Q: The target is an EF-hand domain-containing protein from Gammaproteobacteria: MNTAKKYYKHPAESDLGKGNVLMEARGEKIVRQVEIYGLRVVWADATGQSDDRFALADQPLSFFDFDEDDEISAREFESAWKKARDASGTP

The starting binder is a nanobody, numbered sequentially along its chain: ELQLVESGGGLVQAGGSLTVSCAASGFTFSIHIMGWSRQAPGKERELVAGIYFRGSIQYADTVKGRFTISRDNAKNTLYLQMNSLKPEDTAMYYCARLPSYNIFSLWGTYWGQGTQVTVSG

Predicted complex (target, then binder):
Amino acid sequence: MNTAKKYYKHPAESDLGKGNVLMEARGEKIVRQVEIYGLRVVWADATGQSDDRFALADQPLSFFDFDEDDEISAREFESAWKKARDASGTP
Amino acid sequence: ELQLVESGGGLVQAGGSLTVSCAASGFTFSIHIMGWSRQAPGKERELVAGIYFRGSIQYADTVKGRFTISRDNAKNTLYLQMNSLKPEDTAMYYCARLPSYNIFSLWGTYWGQGTQVTVSG
């Protein structure tokens, strides 16, 4: 069974405004997540989250019904992840 | 401004059917996980049904097989068809906009004012 990592991007909307959520999935489990609302970026993984309002998705990947148009490259995800992690540090 | 307005509640006999609906405005309905919750007097509010933006559905065990959730993204409307109603289904029914990607988070959940469903007999 192939458990290779897959990456998704979908429109999102929150109290921070309109933006996108980006997800890293391993099989059915979401293991890293980034949400981008303009200049504001939040992240979550198994160890923590940058903002208590924005938790890691806890439902199986298949519940989101992502299709091939939602799929993004590992490169795009990792770029967003690095940006989110850098932004959550102190100035 | 975000609004969730429920309608269609009322009095119905046990074994009967009722559909409640929720008109949504002030947000992009089609990208949100939506749900119905209910609260009976003196009880905690419980989620009875949730529907993901592309149609995946979850039901509470207490309503599975009797209730059907659906959405019409073109009309920004959420529905709950309730069949085989029982007196224990009596409650205020609330439309909920759930957090986009975590349905169990307290943060980011928004509720309407509710519509009363009363099942007699």

A: Every structure and binding effect here is computed rather than measured.

Q: Does binding rise after the binder substitution I31→T?

A: No, it is predicted to fall. In the starting design, our template, I31 in CDR1 rests against target H10, P11, A12 and E13. Threonine is smaller and more polar, so it probably covers that strand less well, though the variant has no reliable pose to show it.

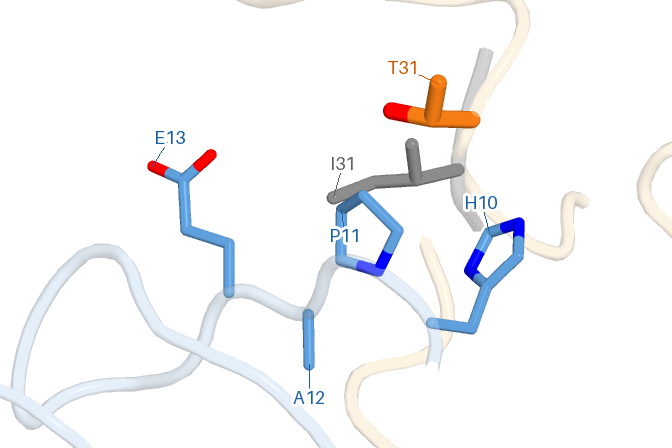
I31→T beside target H10, P11, A12 and E13, with the old side chain gray, the new one orange and target residues blue. Only one of the repeated predictions is pictured each time, with dashes for its possible hydrogen bonds; the description keeps to bonds found in a majority of the models.

Q: Briefly: F53→W and binding?

A: It improves predicted binding, and this variant becomes the template. F53 in CDR2 lies against target H10, F64 and F66. Tryptophan keeps those partners, reaches target D65 and hydrogen bonds to the backbone of target F64. Its larger ring and NH donor plausibly explain the gain, even though binder Y101 loses touch with target V21 and M23.

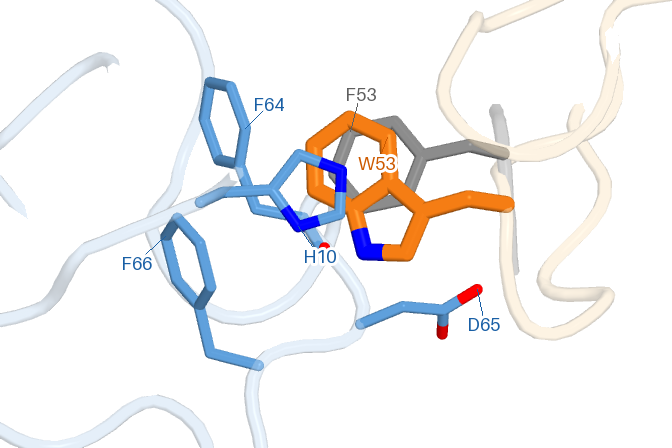
F53→W beside target H10, F64, D65 and F66.

Q: With W53→Y and G55→Y together, is binding tightened or loosened?

A: Loosened, by the look of the prediction. The pair replaces both that tryptophan and a CDR2 glycine whose backbone hydrogen bonds to target D65. Tyrosine might fit less well at 53 or crowd the loop at 55, but no dependable structure emerges, and the effects can't be separated.

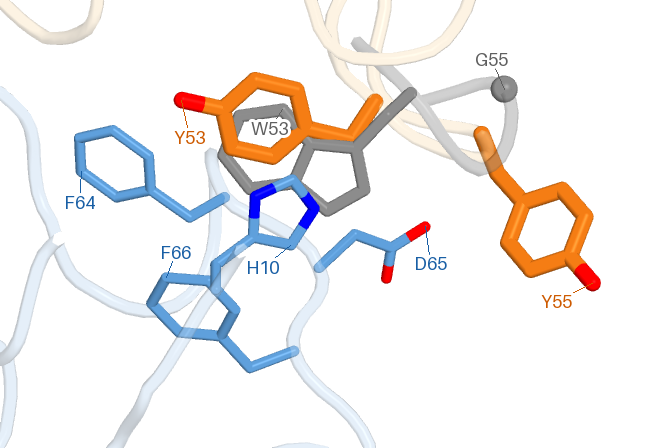
W53→Y and G55→Y with target H10, F64, D65 and F66.

Q: Does a variant with Y52→D and Y101→A retain, exceed or fall short of the template's binding?

A: It is predicted to fall far short. In the template, Y52 in CDR2 leans on target F63, F64 and D65, while Y101 in CDR3 meets target A55 and A57. The variant can't be placed with confidence. It loses both rings and would put a negative charge near target D65, and either substitution could be responsible.

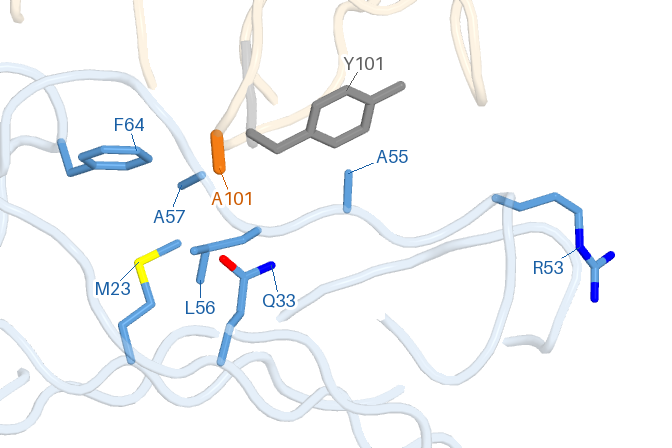
Y101→A, with the variant laid onto the template's pose, near target M23, A55, A57 and F64.

Q: Does binding rise after Y52→S?

A: No, computed binding stays about flat, so the template keeps Y52. Serine gives up the contact with target F64, but still touches target F63 and hydrogen bonds to its backbone and to target D65. Binder I33 now meets both phenylalanines. These gains seem to offset the missing ring.

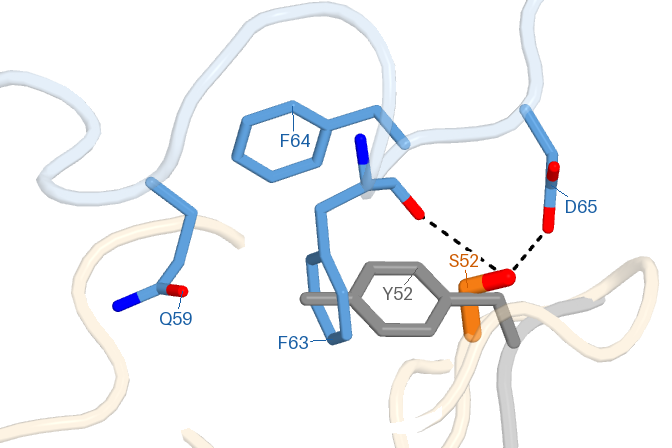
Y52→S beside target Q59, F63, F64 and D65.

Q: Briefly: Y101→P and binding?

A: It impairs predicted binding severely. Besides its ring contacts, binder Y101 shares a backbone-to-backbone hydrogen bond with target D58. Proline has no aromatic ring or backbone NH, and it restricts the loop's shape. Any of these could matter, as there is no trustworthy pose to inspect.

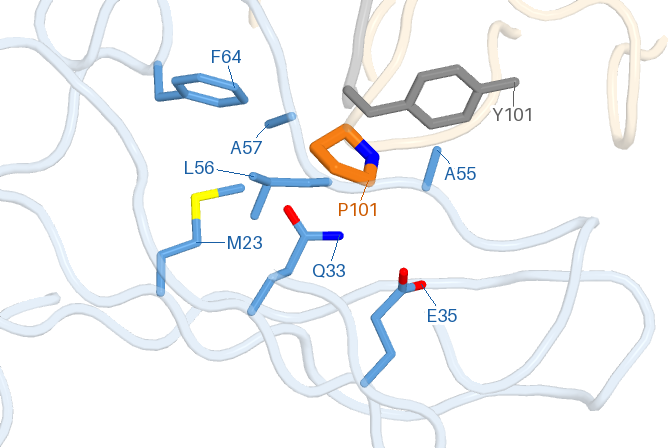
Y101→P near target M23, A55, A57 and F64.

Q: With R54→N, is binding tightened or loosened?

A: Greatly loosened, as modelled. R54 in CDR2 forms salt bridges with target D67 and D70 and hydrogen bonds to the backbone of target D65. The variant's placement is uncertain, but a short, neutral asparagine cannot make those salt bridges, which likely accounts for the drop.

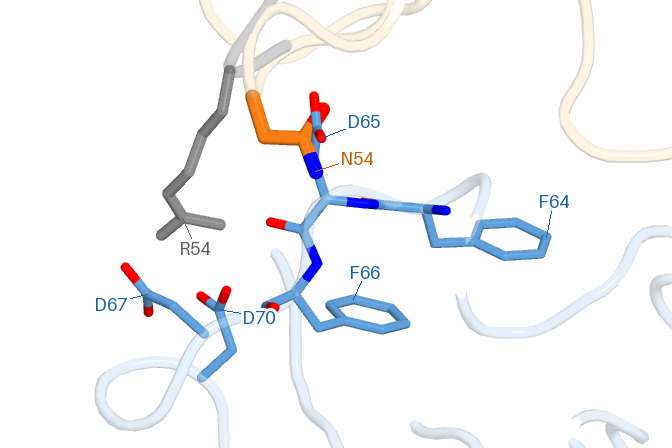
R54→N, with the variant laid onto the template's pose, near target D65, D67 and D70.

Q: Does the H32→Y variant retain, exceed or fall short of the template's binding?

A: It falls short in the prediction. H32 in CDR1 sits against target E13. Tyrosine may be too bulky there, though without a credible model of the complex that remains a guess.

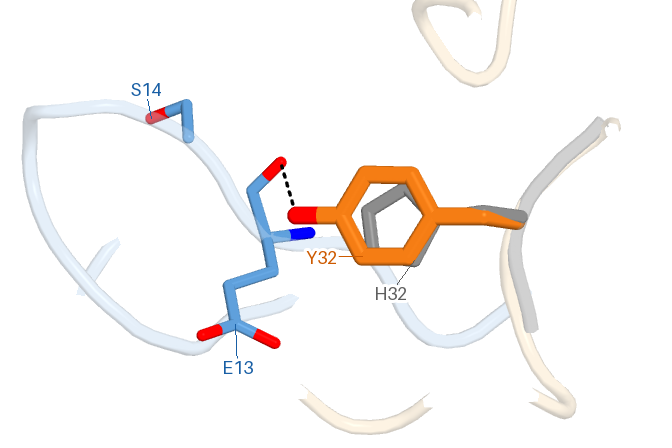
H32→Y beside target E13 and S14.

Q: Does binding rise after Y52→E?

A: No, it is expected to fall sharply. The ring that covers target F63 and F64 is gone, and no convincing pose is found. Since serine is tolerated here, ring loss alone seems insufficient. A likelier cause is negative charge beside those phenylalanines and target D65, which also fits the trial containing Y52→D.

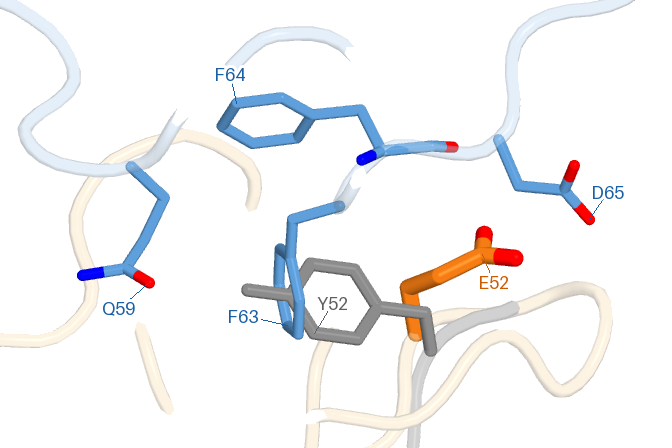
Y52→E beside target Q59, F63, F64 and D65.

Q: Briefly: P99→D and binding?

A: It improves modelled binding, and D99 joins W53 in the template. P99 in CDR3 has no lasting contact with the target, and aspartate only grazes target E13 and S14, so direct contacts don't explain the gain. Elsewhere, binder Y101 regains target V21 and M23 while leaving A55, and binder T28 and I31 lose contacts with target E13. Removing proline may let CDR3 settle differently.

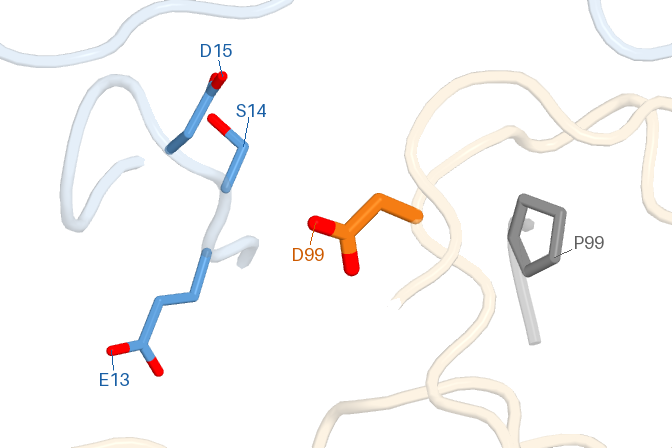
P99→D near target E13, S14 and D15.

Q: With F27→A, is binding tightened or loosened?

A: Loosened, going by the prediction. F27 in CDR1 only brushes target E13, and alanine makes no consistent contact. So small a change at the interface explains little; the ring may instead support the shape of CDR1.

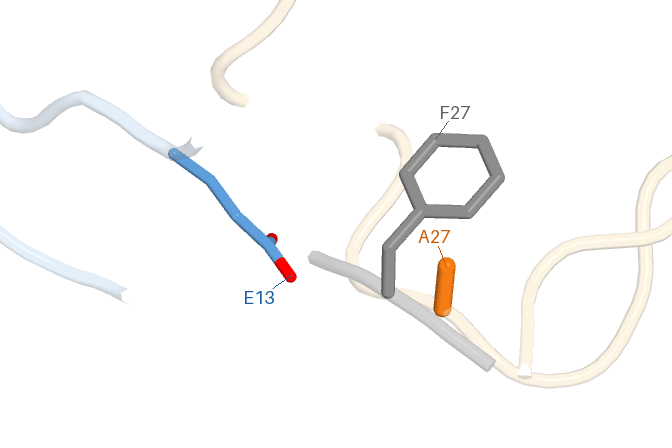
F27→A near target E13.

Q: Does a variant with Y52→S and F104→W retain, exceed or fall short of the template's binding?

A: It far exceeds it in the prediction, and both substitutions enter the template. Serine again hydrogen bonds to target D65 and the backbone of target F63, with binder I33 covering target F63 and F64. In CDR3, F104 only skims target Q59, whereas W104 hydrogen bonds through its backbone to target D58. Y52→S alone is neutral on an earlier template, which suggests a role for tryptophan or for the combination, but no trial isolates F104→W.

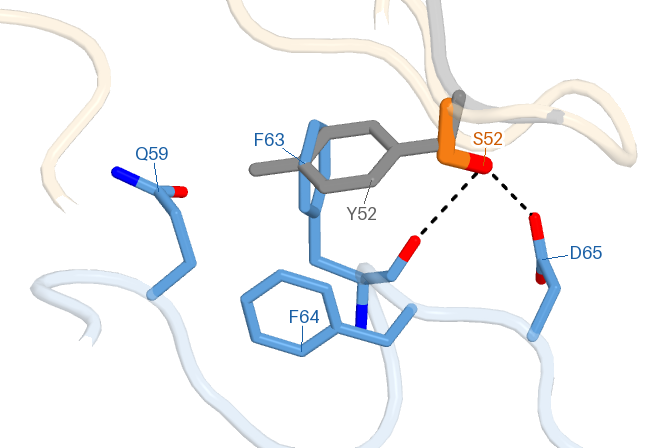
Y52→S with target Q59, F63, F64 and D65.

Q: Does binding rise after I57→A?

A: No, predicted binding stays roughly level, and the template keeps I57. Either side chain at this CDR2 position makes only glancing contact with target F63, so it probably contributes little.

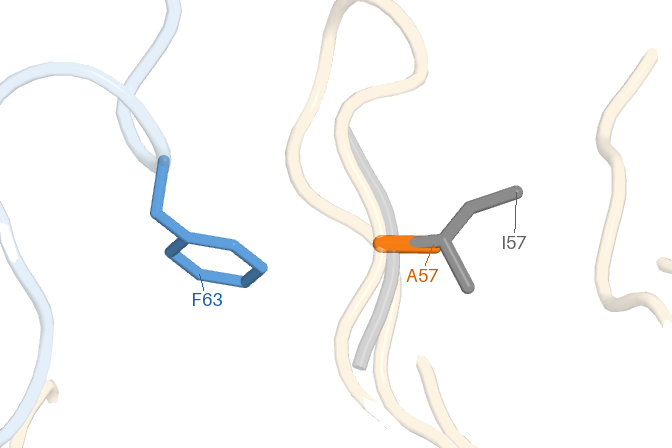
I57→A near target F63.

Q: Briefly: W107→A and binding?

A: No clear effect is predicted, so W107 stays. This CDR3 tryptophan rests on target R53, while alanine scarcely reaches target D52 and R53. Despite the ring's size, its contact appears dispensable.

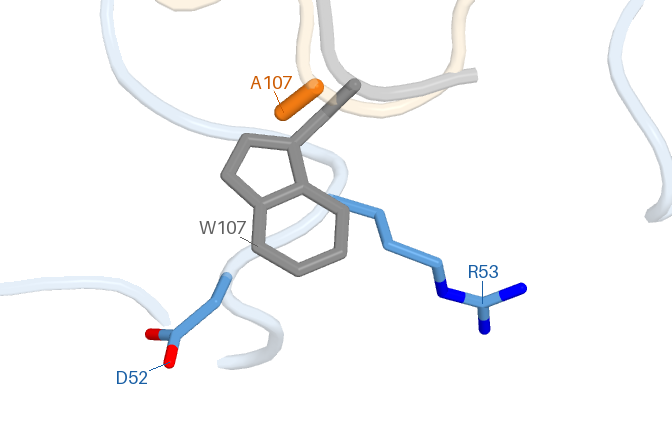
W107→A near target D52 and R53.

Q: With Y101→G, is binding tightened or loosened?

A: Much loosened, by the look of the model. In this template, binder Y101 nestles among target V21, M23, E35, A57 and F64. Glycine keeps the backbone hydrogen bond with target D58 but loses all that packing. This suggests the ring's fit against a largely hydrophobic patch is important, although glycine's flexibility may add to the cost.

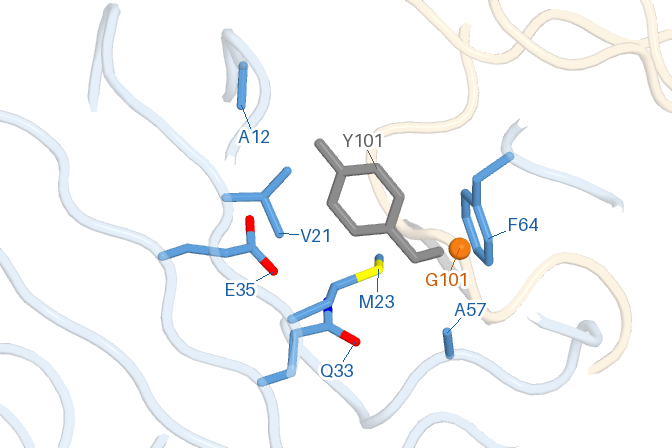
Y101→G among target V21, M23, E35, A57 and F64.

Q: Does the Q58→Y variant retain, exceed or fall short of the template's binding?

A: Its computed binding falls far short. Binder Q58 in CDR2 hydrogen bonds to target Q59 and lies against both it and target F63; tyrosine hardly engages either. Binder N102 and W104 also lose their hydrogen bonds to target L56 and D58, respectively, so the larger ring may disturb how CDR3 sits.

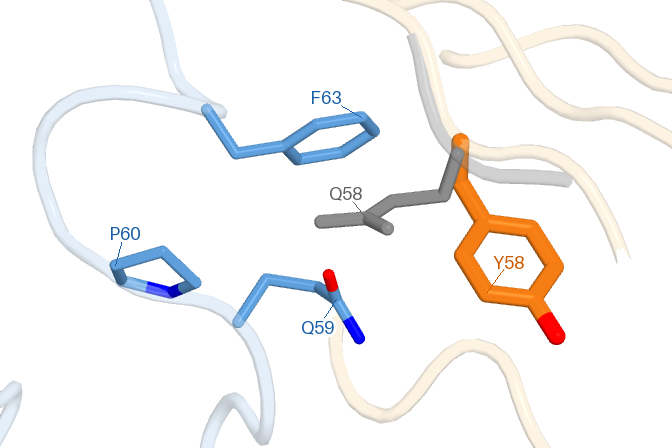
Q58→Y beside target Q59, P60 and F63.

Q: Which design ranks best overall?

A: The one carrying Y52→S, F53→W, P99→D and F104→W. Its predicted binding is far better than the starting design's, and its interface is modelled with confidence.

Its sequence is: ELQLVESGGGLVQAGGSLTVSCAASGFTFSIHIMGWSRQAPGKERELVAGISWRGSIQYADTVKGRFTISRDNAKNTLYLQMNSLKPEDTAMYYCARLDSYNIWSLWGTYWGQGTQVTVSG

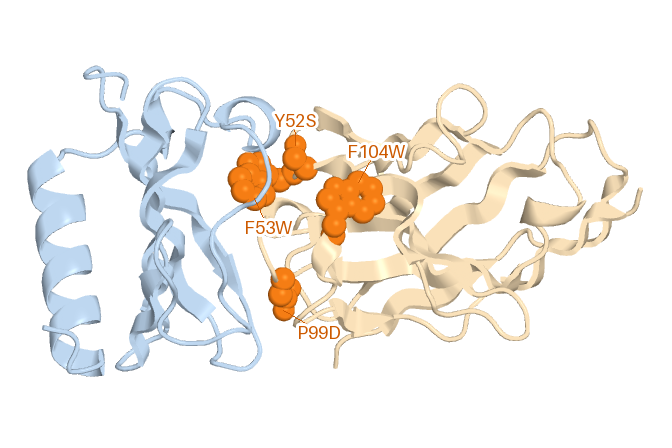
The whole final complex, with the target pale blue, the binder pale orange and side chains that differ from the start as orange spheres.

Q: What does this target want from a binder?

A: The predictions favor CDR2 and CDR3 gripping the target's stretch from L56 to D70. In CDR2, that means tryptophan at 53 against target H10, F64 and F66, arginine at 54 for target D67 and D70, and glutamine at 58 for target Q59. Position 52 accepts tyrosine or a small, hydrogen-bonding serine. In CDR3, they favor tyrosine at 101 against target V21, M23 and F64, aspartate over proline at 99, and tryptophan at 104 when paired with serine at 52.

They also favor keeping binder F27, I31 and H32, while 57 and 107 each tolerate alanine. They argue most strongly against an acidic residue at 52, losing the long positive side chain at 54, a bulky ring at 58 and removing the aromatic ring at 101.